# Editing a nanobody against ribosomal protein eL31

The target is large ribosomal subunit protein eL31 from an unclassified Candidatus Micrarchaeota organism.

Target sequence: MERVYTFNLREAYKKPYYKRANYAVRLLRKLVVRHLKSEDVKIDPALAEFVRASGQPKPRVKVKAAKFEGGTVKVQLA

Starting nanobody (both chains are numbered sequentially): QVKLQESGGGLVQPGGSLRLSCASSVPVSSINLMGWYRQAPGKQRELVAGITGAGDTAYADSVKGRFTISRDDAKNTVFLQMNSLTTEDTAVYYCNAHLWENSGWHQYWGQGTQVTVSS

In silico complex, binder last:
């Protein structure tokens, strides 16, 4: 079942500017792993690009995610 | 499998407008994300705009306020309205689709349409 999540990526702003984009993507993945209890997370490359490429990482990102039988988690822009 | 066909490119003067179209061989409502990328000579392909199956949109900072992505489900077509064009917008524009298939993300690309902004 797909659910919509809004994840707080504000912690990425604690990093120097040049590290924020990559840290924001890693933070998003970590939060998904924690909330959906699966390491098998497949983030749509476009979602990762939007988290990186909006000039600065957004402090909150809205995603749609689903955990399948077998543990795979699909994550995409909401 | 998913086939994408762009149209609407061409030559335009600075300050002008163009509207790009991307026709899809499958219902656009079944595609997780459709969008536009562009690639100028000697540069990497960059994301310009995207629209989700639910209709949410996102834009690169360089085009915000000038470009608008939209979708017509009845025509299976995604559009990019480009206003206030500058020479920096000159590139090949590619339609792109992201689908979840077989427990993974897959991308499909059109062949591209040239947009040239020149006096």
């Amino acid at each position: 079942m797909e659910r919509v999540y809004t994840f707080n990526l504000r912690e990425a702003y604690k990093k120097p500017y040049y590290k924020r984009a990559n840290y924001a993507v890693r933070l998003l993945r970590k939060l998904v792993v924690r909330h959906l209890k699966s390491e098998d997370v497949k983030i749509d490359p476009a979602l990762a690009e939007f988290v990186r490429a909006s000039g600065q990482p957004k402090p909150r990102v809205k995603v749609k995610a689903a955990k399948f039988e077998g543990g795979t988690v699909k994550v995409q822009l909401a | 499998q998913v086939k994408l066909q762009e149209s609407g490119g061409g030559l335009v003067q600075p300050g002008g407008s163009l509207r790009l179209s991307c026709a899809s061989s499958v219902p656009v409502s079944s595609i997780n994300l459709m969008g536009w990328y562009r690639q100028a000579p000697g540069k990497q392909r960059e994301l310009v705009a995207g629209i989700t199956g639910a209709g949410d949109t996102a834009y690169a900072d360089s085009v915000k306020g000038r470009f608008t992505i939209s979708r017509d489900d009845a025509k299976n077509t995604v559009f990019l309205q480009m206003n206030s064009l500058t020479t920096e917008d000159t590139a090949v524009y590619y339609c792109n689709a992201h689908l979840w298939e077989n427990s993974g993300w897959h991308q499909y690309w059109g062949q591209g349409t040239q947009v040239t902004v020149s006096s």

All structures here are predictions, and every effect on binding is computed from them rather than measured.

## L33F/T52V/W105R

The design L33F/T52V/W105R underperforms the starting nanobody by a wide margin in silico. No reliable complex emerges. Originally, binder Trp105 in CDR3 lies against target Lys42, Asp44, Pro45, Lys74 and Gln76 and hydrogen-bonds to the Lys42 backbone. Arginine would put positive charge near two lysines, but the other edits, both beside target Leu77, may contribute.

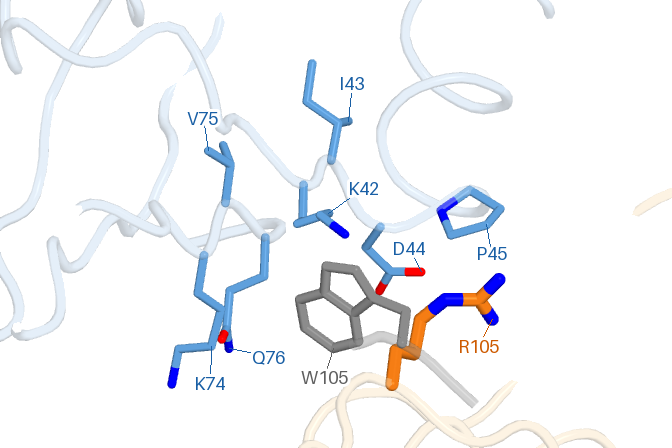
W105R on the earlier pose near target Lys42, Asp44 and Lys74, with the old side chain gray, the new orange and target residues blue. Here and below, any dashes link polar atoms that lie close in one sampled model; the text follows the consensus of the predictions, so the two can differ.

## N32R/T52V/A58G/S103A

With N32R/T52V/A58G/S103A, computed binding drops sharply. All four original residues only graze the target, so their contacts do not explain why the model cannot settle on a pose. Binder Arg32, in CDR1, might be repelled by target Lys74.

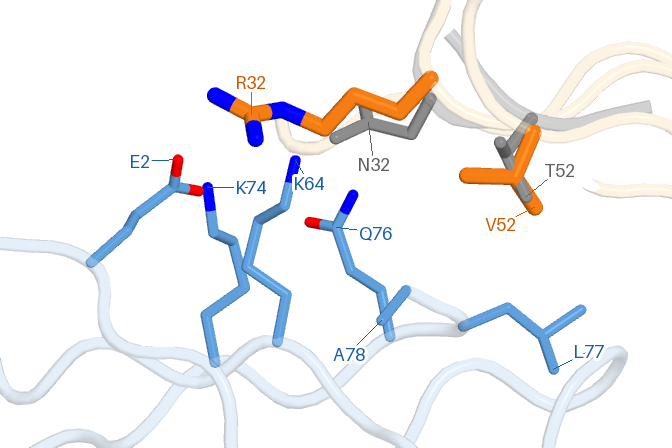
N32R/T52V on the earlier pose, with target Lys74, Gln76 and Leu77.

## W105N

W105N alone sends computed binding far down. No convincing complex remains. Asparagine can donate a hydrogen bond but cannot cover the surface an indole does, suggesting that binder Trp105 anchors the interface through its breadth.

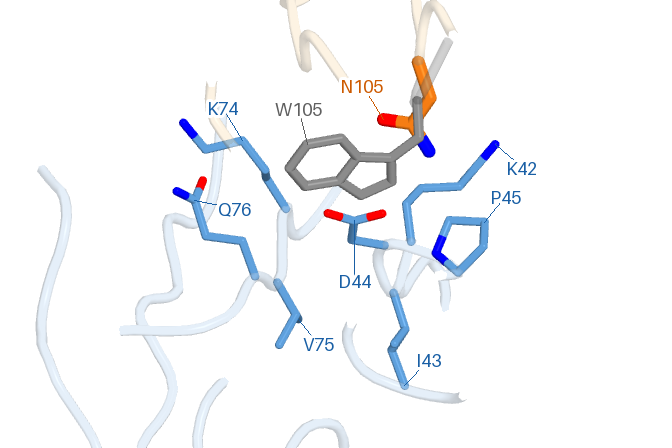
W105N on the earlier pose, with target Lys42, Asp44, Pro45 and Gln76.

## L33M

L33M outperforms the starting design in silico. In the binder's CDR1, Leu33 rests on target Leu77; Met33 keeps that contact and adds target Ala46. The flexible, unbranched side chain probably spans these nonpolar groups more easily, although binder Leu47 loses its contact with target Phe50. This design becomes the running best.

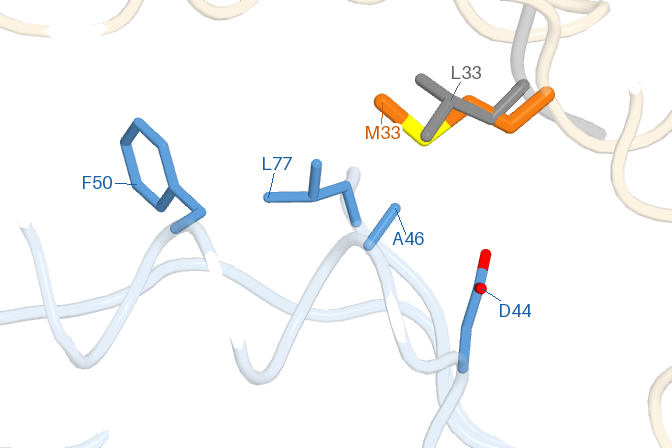
L33M with target Ala46, Phe50 and Leu77.

## A58S

Adding A58S lowers computed binding. Binder Ala58, in CDR2, sits against target Phe50, whereas serine only brushes Phe50 and Leu77. Binder Thr52 also loses its packing on target Leu77. A hydroxyl seems poorly suited to this hydrophobic patch, and Ala58 stays.

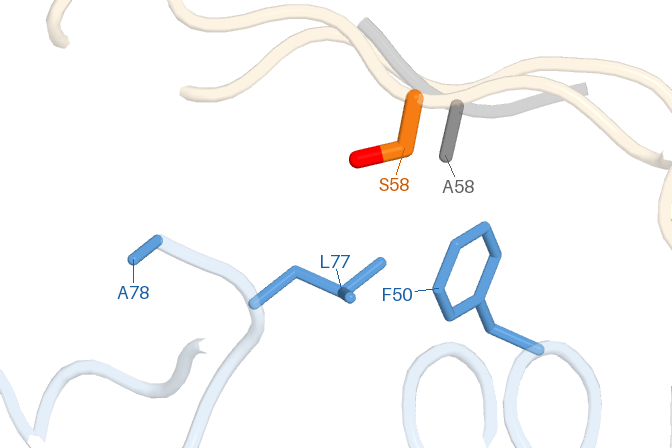
A58S with target Phe50 and Leu77.

## A54E/W100F/E101R

The design A54E/W100F/E101R falls far below the running best in silico. Its placement is uncertain. Of the three original binder residues, only Trp100 in CDR3 makes substantial contact, with target Lys42, Phe68, Thr72 and Lys74. These contacts cannot tell us which edit, or combination, is responsible.

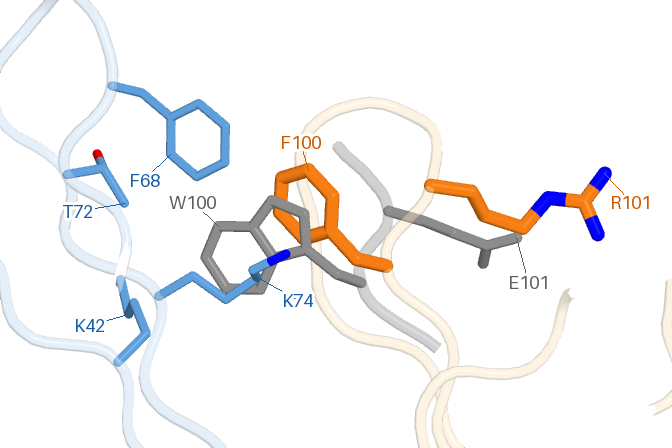
W100F/E101R on the earlier pose, with target Lys42, Phe68 and Lys74.

## N32F/D56T/Y59D/W105Y

Computed binding goes down steeply with N32F/D56T/Y59D/W105Y. The model finds no dependable arrangement. Tyrosine keeps an aromatic ring at binder position 105 but may cover too little of the target around Lys42 and Pro45. The design also replaces binder Asp56, which rests on target Ala78, so the cause remains open.

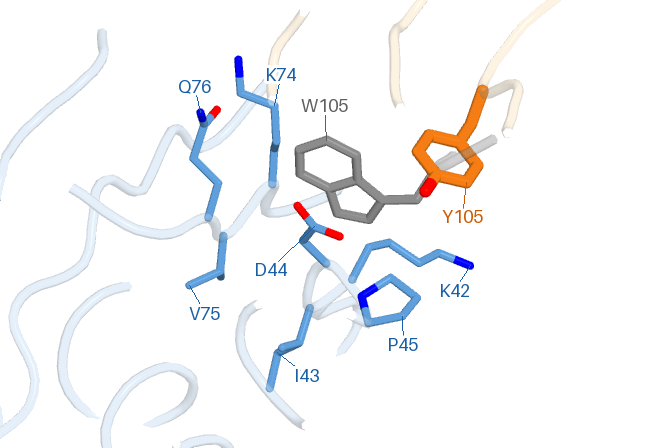
W105Y on the earlier pose, with target Lys42, Pro45 and Lys74.

## N32H/M33N/Y59I/H98Y

N32H/M33N/Y59I/H98Y also underperforms badly in silico. No pose is trustworthy. Binder Asn33 would put a polar amide beside target Ala46 and Leu77. In CDR3, the larger Tyr98 may disrupt the hydrogen bond that binder His98 makes to target Asp44. Either could contribute.

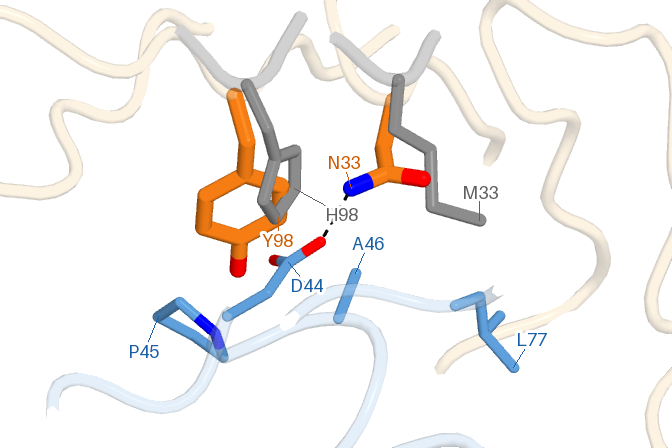
H98Y/M33N on the earlier pose, with target Asp44, Ala46 and Leu77.

## H98Y/E101A/W105F

For H98Y/E101A/W105F, computed binding is far weaker than for the running best. The complex is again unresolved. Binder Glu101 has no consistent partner, but His98 and Trp105 both touch target Asp44 and Pro45. Changing them together plausibly undermines that patch, and phenylalanine cannot reproduce the indole's hydrogen bond.

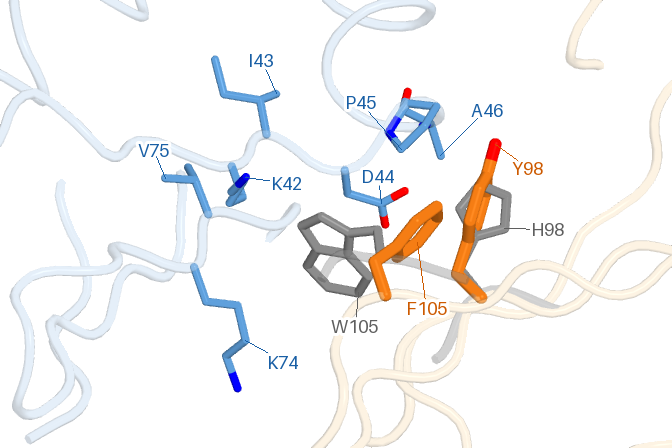
W105F/H98Y on the earlier pose, with target Lys42, Asp44 and Pro45.

## T52H/A58T/Y59V/S103M

T52H/A58T/Y59V/S103M underperforms the running best in silico. Binder Met103 gains contact with target Phe68 and Thr72, and His52 still meets target Leu77. However, binder Thr58 leaves target Phe50, Val59 has no steady partner, and Asp56 loses target Ala78. These CDR2 losses may outweigh the CDR3 gain.

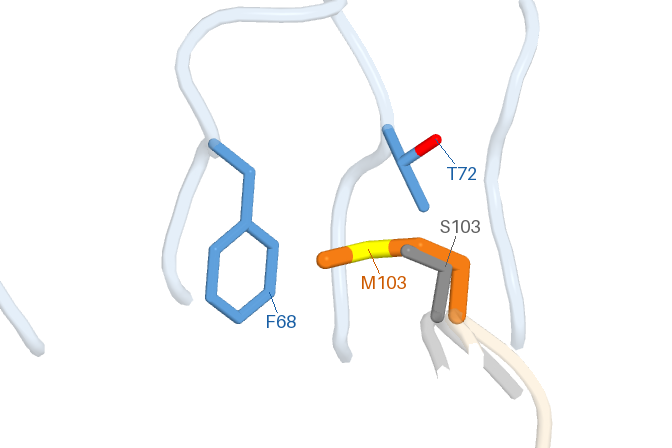
S103M with target Phe68 and Thr72.

## D56E/W100P/S103A/Q107N

D56E/W100P/S103A/Q107N brings a large fall in computed binding. No credible pose survives. Proline at binder position 100 removes the aromatic surface facing target Phe68 and constrains the CDR3 backbone, making it a likely but unproven cause.

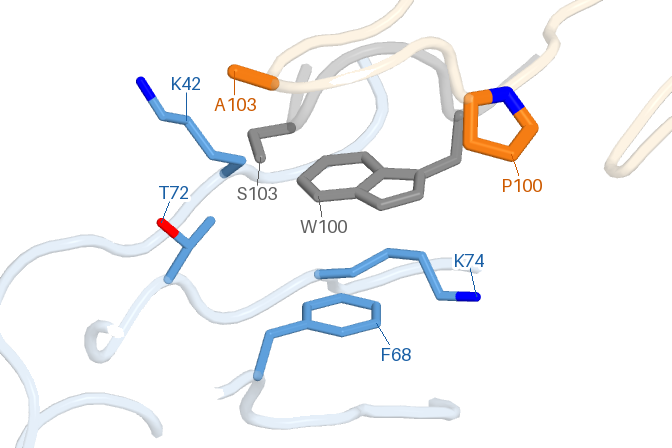
W100P/S103A on the earlier pose, with target Lys42, Phe68 and Lys74.

## M34I/T52S/W100F

With M34I/T52S/W100F, computed binding goes up. The pose shifts, and binder Phe100 keeps target Phe68 and Lys74 while exchanging Lys42 and Thr72 for Ala66 and Gln76. Binder Ser52 stays against target Leu77 and adds a hydrogen bond to the Ala78 backbone. Binder Ile34, like the methionine before it, makes no steady contact.

Elsewhere, binder Asn32 and Ala54 gain hydrogen bonds to the backbone of target Leu77 and Ala78, respectively, and binder Met33 reaches target Phe50. Binder Lys64 moves away from the like-charged target Lys58, while binder Asp56 and His98 lose target Ala78 and Pro45, respectively.

Smaller side chains at binder positions 52 and 100 may permit this fit, though no edit is isolated. W100F appeared earlier in a much poorer design, so its companions evidently matter. All three edits join the running best.

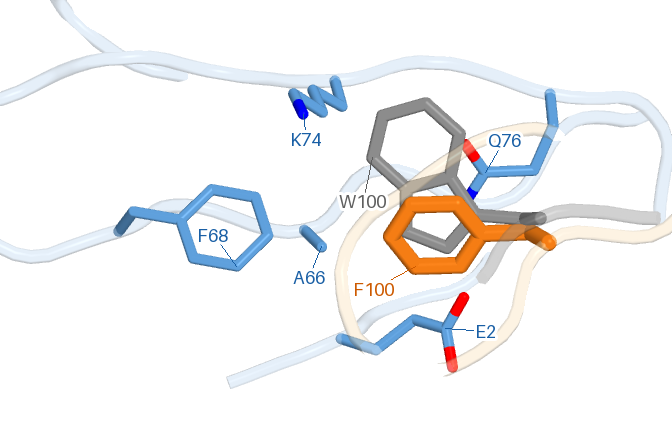
W100F, with the old binder laid onto the new pose, beside target Ala66, Phe68, Lys74 and Gln76.

## G50R/S52G/D56E/H98L

G50R/S52G/D56E/H98L heavily underperforms the new running best in silico. The model cannot place it reliably. Binder Gly52 lacks the hydroxyl that bonds to target Ala78, Arg50 adds bulk near target Phe50, and Leu98 changes the residue against target Ala46. Their effects cannot be separated.

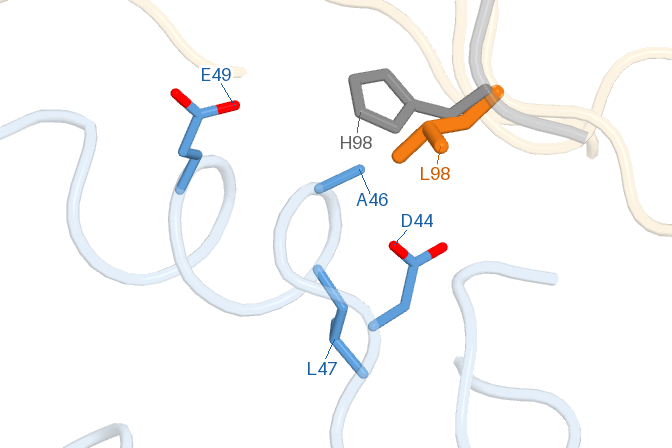
H98L on the earlier pose, with target Asp44, Ala46 and Glu49.

## D56E/T57V/Y59I/F100H

Computed binding declines greatly with D56E/T57V/Y59I/F100H. Binder His100 hydrogen-bonds to target Gln76 but gives up Ala66, Phe68 and Lys74. Binder Glu56 gains target Phe50 and a hydrogen bond to the Lys62 backbone, while binder residues 57, 61 and 103 lose hydrogen bonds. The new contacts apparently cannot compensate.

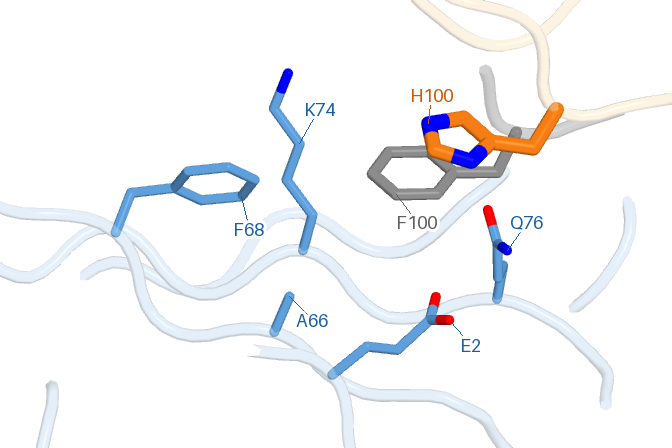
F100H with target Ala66, Phe68, Lys74 and Gln76.

## A54V/Y59F/F100Q/W105I

A54V/Y59F/F100Q/W105I likewise underperforms by a large margin in silico. Binder Gln100 retains only target Gln76, and Ile105 only Asp44 and Gln76. Binder Val54 loses the backbone hydrogen bond to target Ala78. As in the previous design, a polar residue at binder position 100 makes one hydrogen bond while abandoning a broad, probably more valuable, contact.

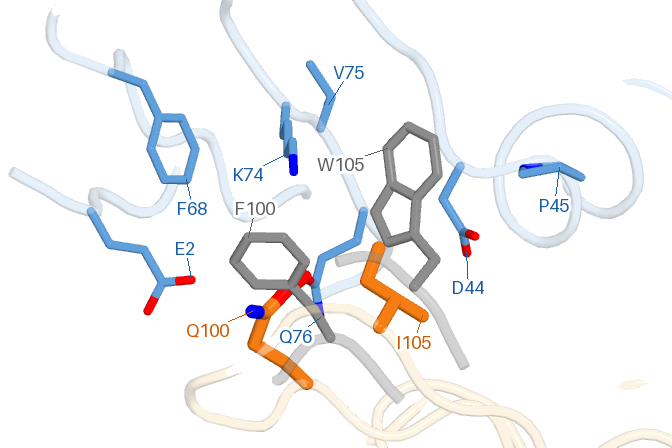
W105I/F100Q with target Asp44, Phe68, Lys74 and Gln76.

## A54E/E101R/S103G/G104D

A54E/E101R/S103G/G104D outperforms the running best in silico. Binder Glu54 keeps the backbone hydrogen bond to target Ala78 and adds a salt bridge to target Lys62. Binder Asp104 forms another with target Lys74, which the former glycine only skimmed. Binder Gly103 loses target Phe68 but retains its backbone hydrogen bond to Lys74, and Arg101 has no steady partner.

The two charge pairs plausibly explain the gain. A54E and E101R both belonged to an earlier, much poorer design, so they may depend on the shifted pose or the accompanying edits. All four edits are kept.

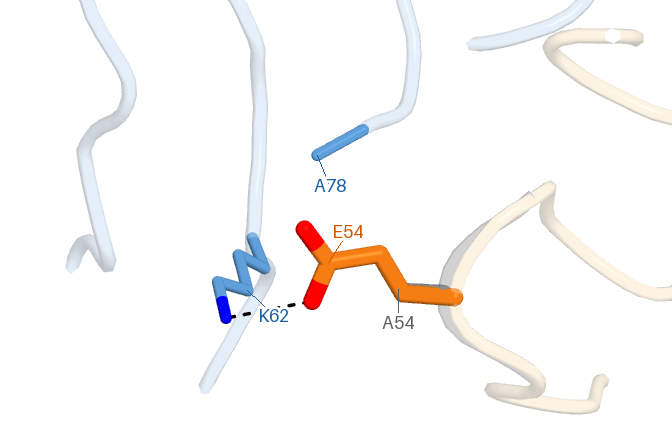
A54E with target Lys62 and Ala78.

## What the target wants from a binder

The best design overall carries L33M/M34I/T52S/A54E/W100F/E101R/S103G/G104D. It far outperforms the starting nanobody in silico, with a confidently predicted interface.

Final sequence: QVKLQESGGGLVQPGGSLRLSCASSVPVSSINMIGWYRQAPGKQRELVAGISGEGDTAYADSVKGRFTISRDDAKNTVFLQMNSLTTEDTAVYYCNAHLFRNGDWHQYWGQGTQVTVSS

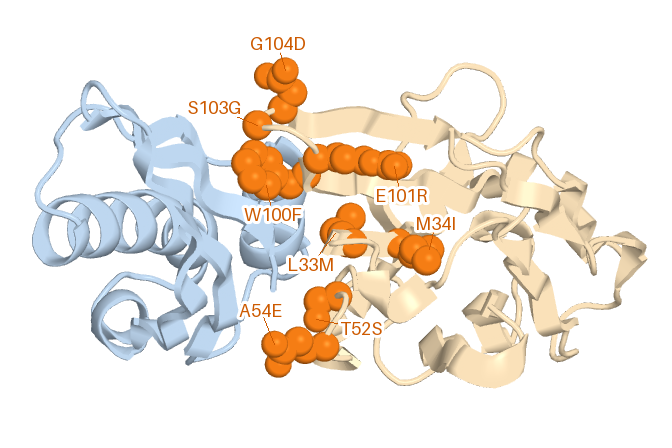
The final complex, with the target pale blue, the binder pale orange and side chains that differ from the start as orange spheres.

The predictions favor two aromatic anchors in CDR3. Binder Trp105 covers target residues 42 to 45 and Lys74 and hydrogen-bonds to Gln76. Binder Phe100 lies against target Glu2, Ala66, Phe68, Lys74 and Gln76. The target's hydrophobic patch of Ala46, Phe50 and Leu77 suits a flexible methionine at binder position 33 and a small, nonpolar alanine at 58, with binder His98 also touching Ala46.

Around these contacts, the models favor acidic binder residues at 54 and 104, facing target Lys62 and Lys74. Binder Asn32 and Ser52 hydrogen-bond to the target's C-terminal backbone. The framework contributes too, with binder Tyr37 bonding to target Glu49 and binder Asp61 to target Tyr17 and Ser54.

The predictions most clearly disfavor replacing binder Trp105 or adding a hydroxyl at position 58. Designs that replace binder His98, or put a polar residue or proline at 100, also show much lower computed binding, though those edits are never tested alone.